Mutating a minibinder against the ATP-binding domain of fal1

The starting design is a 68-residue, three-helix minibinder that rests mainly on its first two helices. Its target comes from the helicase ATP-binding domain of the Aspergillus oryzae RNA helicase fal1.

Target sequence: IVQICKGRDTIAQAQSGTGKTATFSISILQVIDTVVRESQALVLSPTRELATQIQSVIMALGDYMNVQCHACIGGTNIGEDIRKLDYGQHVVSGTPGRVADMIRRRHLRTRHIKMLVLDEADELLNRGFREQIYDVYRYLPPATQVVVVSATLPYDVLDMTTKFMTDPVRV

Starting design: MTKEEIRKEFKEVMKDYKKLEEYLQQNEDLYDKFISYVAEFAEAPNEEEKMKAISLLKEQLKIAKEEQ

Co-folded model of the target and the binder:
Amino acid sequence: IVQICKGRDTIAQAQSGTGKTATFSISILQVIDTVVRESQALVLSPTRELATQIQSVIMALGDYMNVQCHACIGGTNIGEDIRKLDYGQHVVSGTPGRVADMIRRRHLRTRHIKMLVLDEADELLNRGFREQIYDVYRYLPPATQVVVVSATLPYDVLDMTTKFMTDPVRV
Amino acid sequence: MTKEEIRKEFKEVMKDYKKLEEYLQQNEDLYDKFISYVAEFAEAPNEEEKMKAISLLKEQLKIAKEEQ
Repeated sequence: IVQICKGRDTIAQAQSGTGKTATFSISILQVIDTVVRESQALVLSPTRELATQIQSVIMALGDYMNVQCHACIGGTNIGEDIRKLDYGQHVVSGTPGRVADMIRRRHLRTRHIKMLVLDEADELLNRGFREQIYDVYRYLPPATQVVVVSATLPYDVLDMTTKFMTDPVRV
Repeated sequence: MTKEEIRKEFKEVMKDYKKLEEYLQQNEDLYDKFISYVAEFAEAPNEEEKMKAISLLKEQLKIAKEEQ
């Protein structure tokens, strides 16, 4: 099962069903300050279904730690995303386009973001999300820990990591 | 068990995990079991099954404490 090193940008090669979601969920929960009701971790996923599954896992764990999580996904009622983000969420899971849109509209505030997870990064790039991921990344604090999780590490995934990561640990 | 009791116990698990994380990550067998039981906790349908998962989580943490 893949591991995420505390405080280190991480490239994790992991296939579906190998405990990857539990792994990065635990890492996310460890960095959350529940008193700060603003987004502190972002997870970007290639599909609405995966983003919702990630939200479900994080909420199942986070409910027992007073952590709030919302899934911002395309093709759904944007008013609900706005309402949840304006209320304040500790963790946001979503597809790149909807997340970037919420940042641009200033409903998702990025100043307290400590961690960005790119889940299924090979699929994210296969679906053409590279520019939207960059749009999200450029709003994040410089010290944000970046975690890339991918079943495969083709050149385009590795090239992206050179732009977003500093001295990453490859696991 | 009540939801509040489960919350207290899971917070304690996570607090201990934070202290033991590096050792667990060096011991692949303990780490894999711990993560698997986190997944079981997340997927558990009721409070009884969640407490069973917590007991397993605590067992891995106890082993790690004793070996550290």

Binder F10, M14, V38 and F41 cover a hydrophobic patch formed by target I26, L61, Y64 and M65. On one side, binder K3 makes a salt bridge with target D63. On the other, binder Q25, Y31 and D32 hydrogen bond to the backbone of the target loop from I1 to I4.

All structures and binding outcomes here are predicted from modeled complexes, not measured. Every mutation is in the binder, and each design is compared with the parent, meaning the best design so far.

Swapped into the starting design, I6M, F10L and E21I sharply impair predicted binding. The variant has no reliable pose. In the parent, I6 touches target Y64, E21 hydrogen bonds to target Q30, and F10 spans target L61, Y64 and M65. Leucine may fill that space poorly, but the mutations cannot be separated.

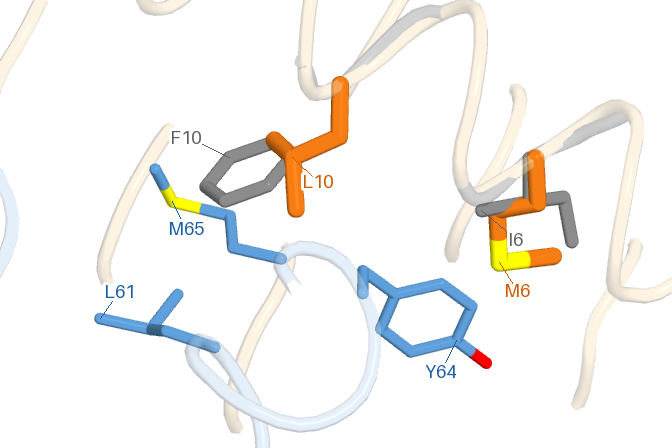
F10L and I6M laid onto the parent's pose near target L61, Y64 and M65, with old side chains gray, new ones orange and target residues blue. Here and below, any dashes link polar atoms that lie close in one sampled model; the description keeps to bonds found in a majority of the models.

Calculations indicate that Q25D with S36G strongly disfavors complex formation. D25 still touches target Q3 but loses the hydrogen bonds to target Q3 and I4. Aspartate is shorter than glutamine and its side chain cannot donate a hydrogen bond. Glycine, replacing a serine that only grazes target I1, may also loosen helix 2.

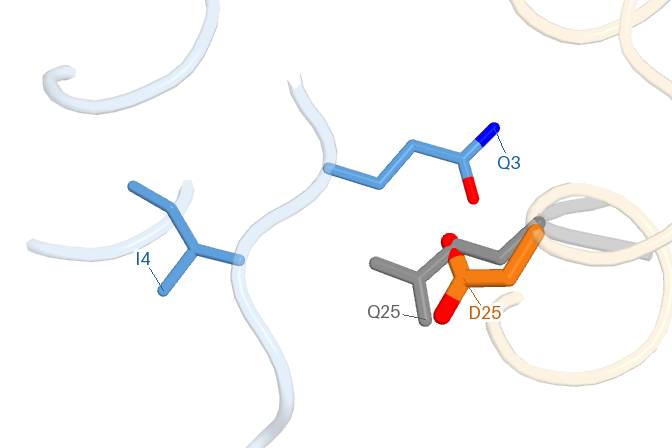
Q25D beside target Q3 and I4.

K3R with R7K is expected to leave the complex about as stable, so the parent stays. R3 keeps the salt bridge to target D63 but leaves target Y64. K7 stays on Y64 and trades a hydrogen bond to the D63 backbone for one to target N66. Both charges survive, and the changes plausibly balance.

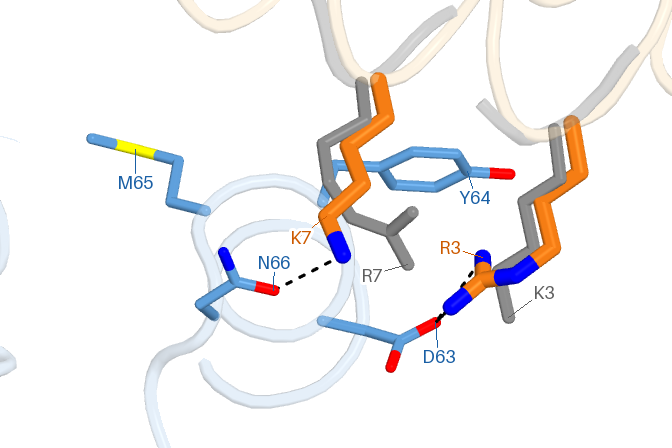
R7K and K3R near target D63, Y64, M65 and N66.

Introducing E21R and Q26S boosts predicted binding, and this becomes the parent. Where E21 hydrogen bonds to target Q30, the longer R21 reaches the backbone of target I4 and lies against target K6. Binder M14 also gains a backbone hydrogen bond to Q30. Position 26 has no lasting contact either way, so arginine is the likelier contributor, though it is not tested alone.

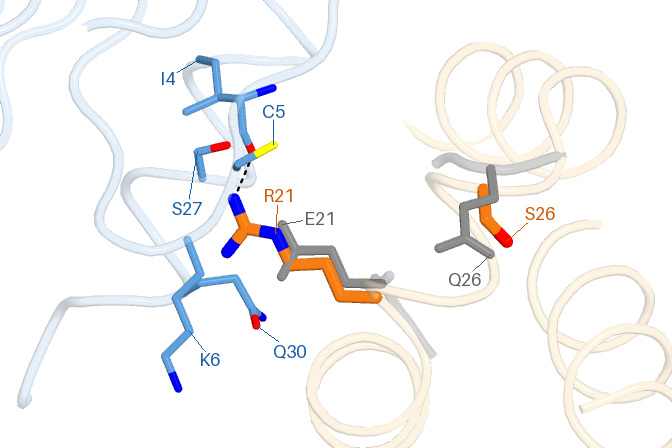
E21R and Q26S with target I4, C5, K6, S27 and Q30.

The models indicate that I6M, Y31W and I35H strongly disfavor the complex. The contacts do not explain it: M6 still meets target Y64, W31 keeps the tyrosine's loop contacts, and H35 adds target T23 to target I1. Putting polar histidine in an aliphatic site is one possible cost.

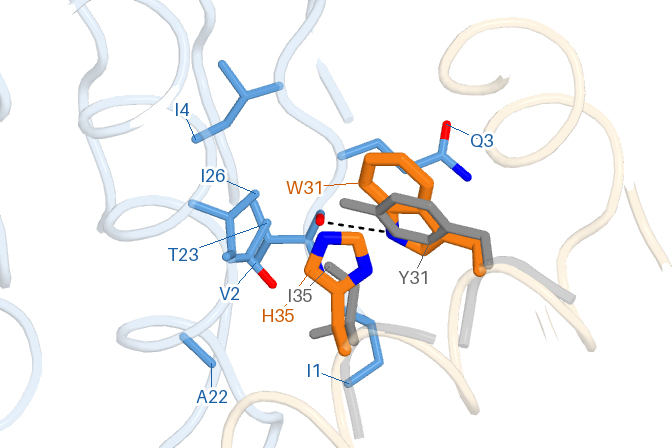
Y31W and I35H among target I1 to I4, A22, T23 and I26.

R21K with S36V is expected to weaken the complex. K21 keeps the hydrogen bond to target I4 but no longer rests on target K6, while V36, like the serine, only brushes target I1. Arginine's broad guanidinium group may supply packing that lysine cannot.

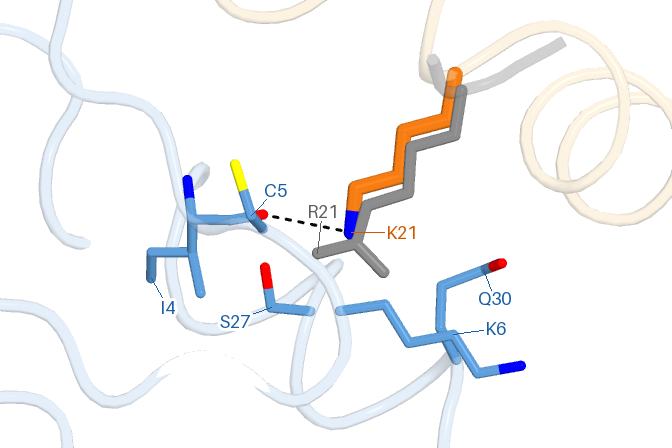
R21K near target I4, C5, K6, S27 and Q30.

Placed in the parent, K3R, M14F and E43N impair predicted binding. R3 keeps the salt bridge but leaves target Y64, and N43 remains marginal at target T18. F14 touches the same residues as methionine, but the backbone hydrogen bond to target Q30 goes, as does binder V38's contact with target I26. The rigid ring may push the helices slightly out of place.

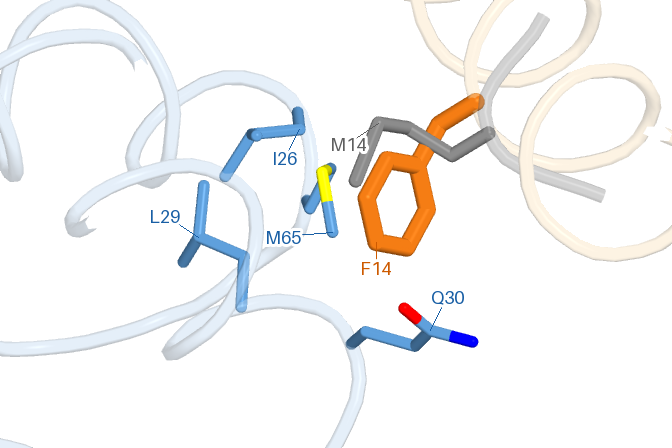
M14F against target I26, L29, Q30 and M65.

Calculations indicate that K18L, Y31F and V38L heavily disfavor binding. L18 gains packing on target Q30, but L38 loses target L61. F31 shifts from target I1 and Q3 to target V2 and C5 and loses the hydrogen bond to the V2 backbone. The missing hydroxyl may be what lets the ring slide.

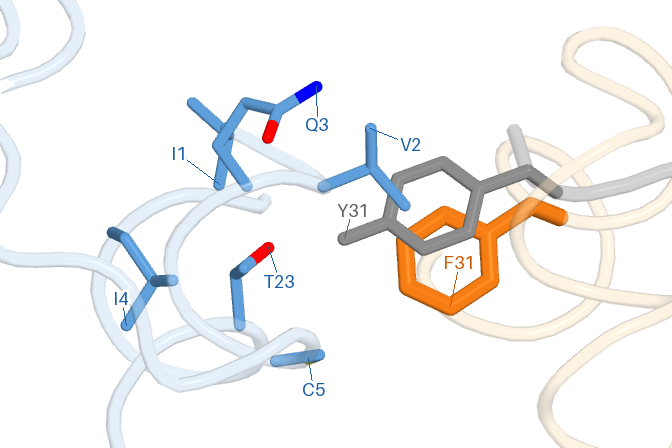
Y31F with target I1 to C5 and T23.

K11R, I35V and K50Y are expected to weaken the complex greatly. No dependable pose emerges, so the cause is unclear. In the parent, these positions touch target M65, I1 and Y64, respectively. Valine shortens the reach toward I1, while tyrosine could crowd Y64.

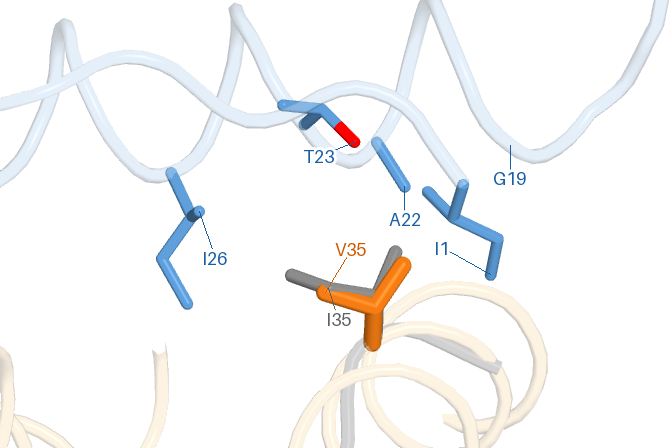
I35V laid onto the parent's pose near target I1, G19, A22, T23 and I26.

Adding M14P, D32E and K50M severely impairs predicted binding. The model cannot place this variant with confidence. Proline is the obvious suspect, since it disrupts helices and removes a side chain spanning target I26, L29, Q30 and M65. The other mutations also alter contacts, D32 with target I1 and K50 with target Y64.

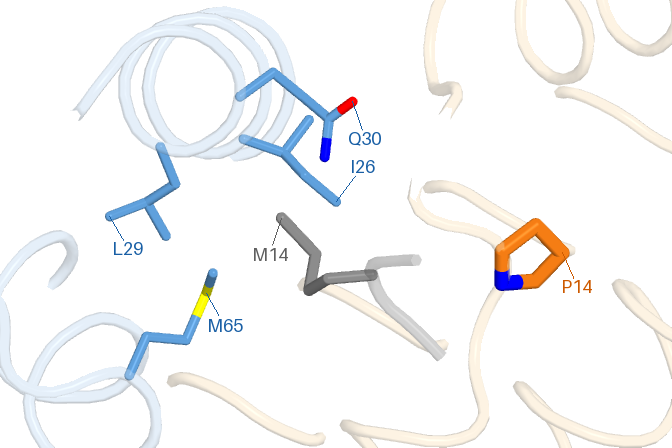
M14P laid onto the parent's pose by target I26, L29, Q30 and M65.

Modeling indicates that K3P, R7K and M14L strongly disfavor complex formation. Again there is no trustworthy pose. Proline cannot form the salt bridge to target D63, and branched leucine may fit the patch less well than flexible methionine. R7K, part of the earlier neutral design, is less suspect.

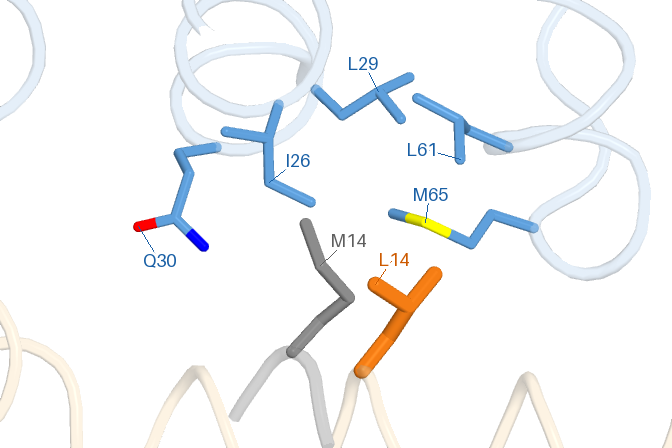
M14L near target I26, L29, Q30, L61 and M65.

K3E, I6V and D32S are expected to leave the complex much weaker. E3 puts a negative charge beside target D63, turning attraction into likely repulsion. V6 loses steady contact with target Y64 in this design, and S32 touches target I1 without the hydrogen bond to its backbone. Both ends of the interface suffer together.

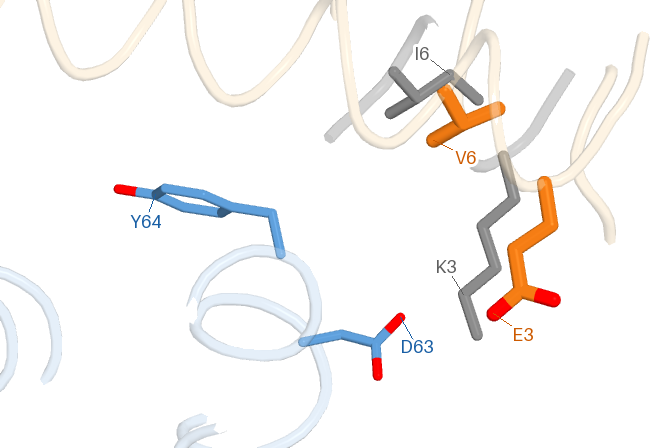
K3E and I6V beside target D63 and Y64.

Swapped into the parent, I35S and F41A drastically impair predicted binding. The pose becomes uncertain. I35 normally covers target I1, and F41 covers target L61 and Y64, so these small replacements probably remove too much hydrophobic surface from helix 2.

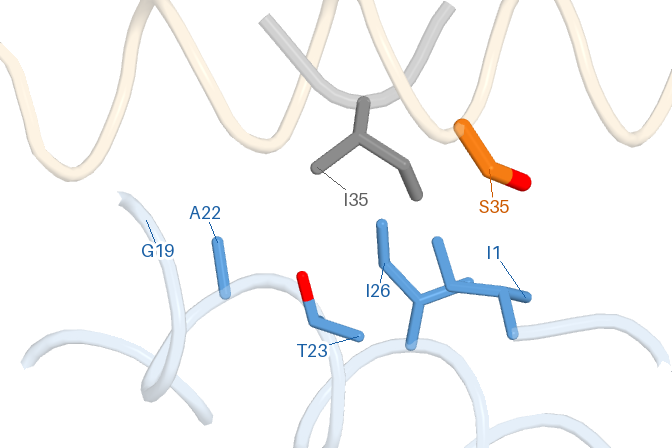
I35S with target I1, G19, A22, T23 and I26.

Calculations indicate that R7Q, R21K and V38A disfavor the complex. Q7 stays on target Y64 and adds a hydrogen bond to target N66. However, K21 only skims target I4 and K6, and A38 scarcely reaches target I26 and L61. Both designs with K21 do worse, consistent with a preference for arginine, though neither isolates it.

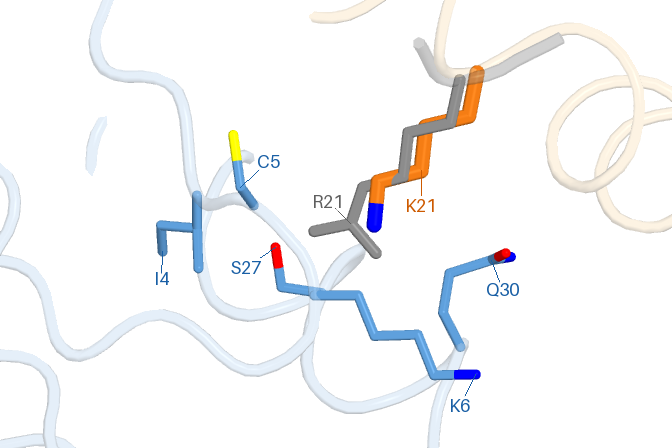
R21K with target I4, C5, K6, S27 and Q30.

R7M with Y31H is expected to weaken the complex substantially. No convincing pose is found. Methionine removes a charge near target D63 and Y64, and histidine may be too short to reproduce the tyrosine's hold on target I1, V2 and Q3.

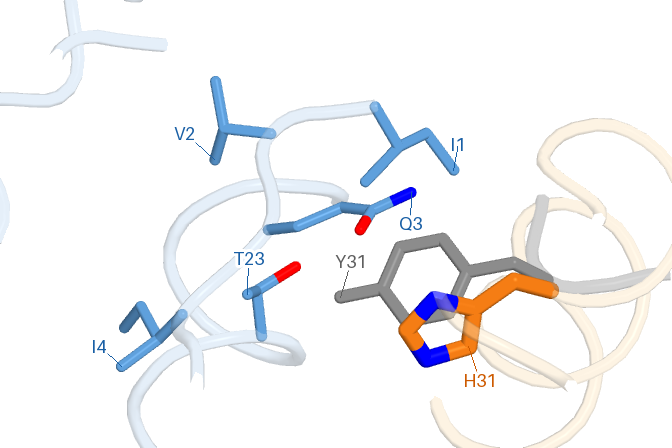
Y31H laid onto the parent's pose by target I1 to I4 and T23.

Together, K3N, Y31I and F41Y greatly impair predicted binding. N3 and I31 both lose steady contact with the target, and Y41 keeps target L61 but loses target Y64. Binder R7 picks up a salt bridge to target D63, apparently too little compensation for letting go at both ends.

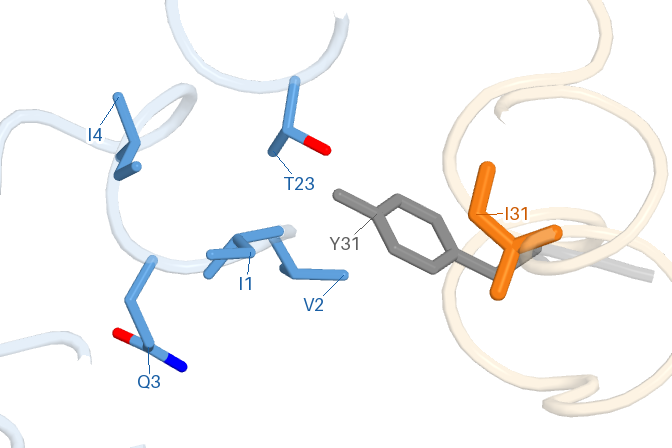
Y31I near target I1 to I4 and T23.

Calculations indicate that I6V, R7K and K11Q favor complex formation, and all three are kept. V6 touches target Y64 here, so its earlier loss of contact probably depended on the accompanying mutations. K7 stays on Y64 and hydrogen bonds to target N66. Q11 exchanges packing on target M65 for a hydrogen bond to the Y64 backbone, and binder E47 gains one to Y64 too. This polar network plausibly explains the gain, though no single mutation can claim it.

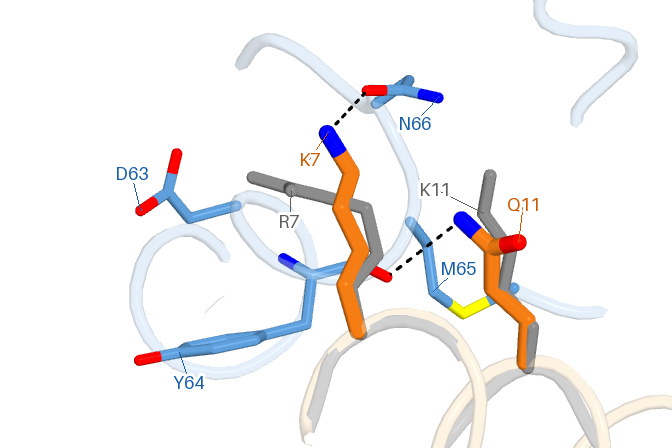
R7K and K11Q near target D63, Y64, M65 and N66.

That design is the best overall, carrying I6V, R7K, K11Q, E21R and Q26S. It has a confidently modeled interface and is predicted to bind far better than the start.

Final design: MTKEEVKKEFQEVMKDYKKLREYLQSNEDLYDKFISYVAEFAEAPNEEEKMKAISLLKEQLKIAKEEQ

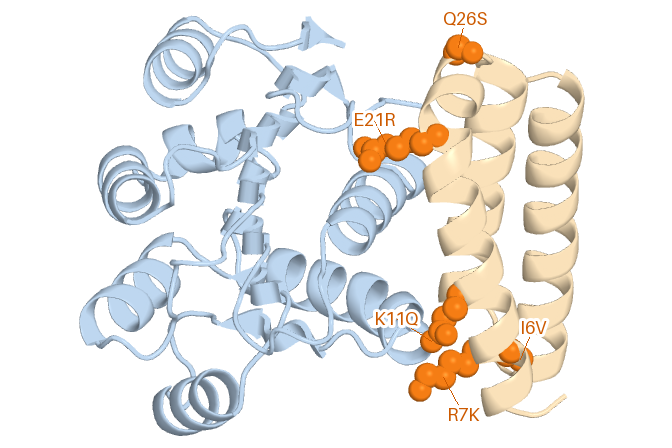
The whole final complex, with the target pale blue, the binder pale orange and side chains that differ from the start as orange spheres.

The predictions favor a hydrophobic center held by polar contacts at both edges, with the caveat that every design changes several positions. The patch at target I26, L61, Y64 and M65 suits binder F10 and F41, flexible M14 and compact V38. The target's I1 to K6 loop suits side chains that reach its backbone, namely binder R21, Q25, Y31 and D32, with I35 covering target I1. Around target Y64 and N66, the favored set is binder V6, K7 and Q11, supported by E47 and K50. Binder position 3 is best left as lysine, although in the final model it rests on Y64 without the salt bridge.

The models argue against negative charge beside target D63, proline in helix 1, and shrinking the hydrophobic residues of helix 2. They also discourage replacing binder Y31, since every design that does so is predicted to bind far worse.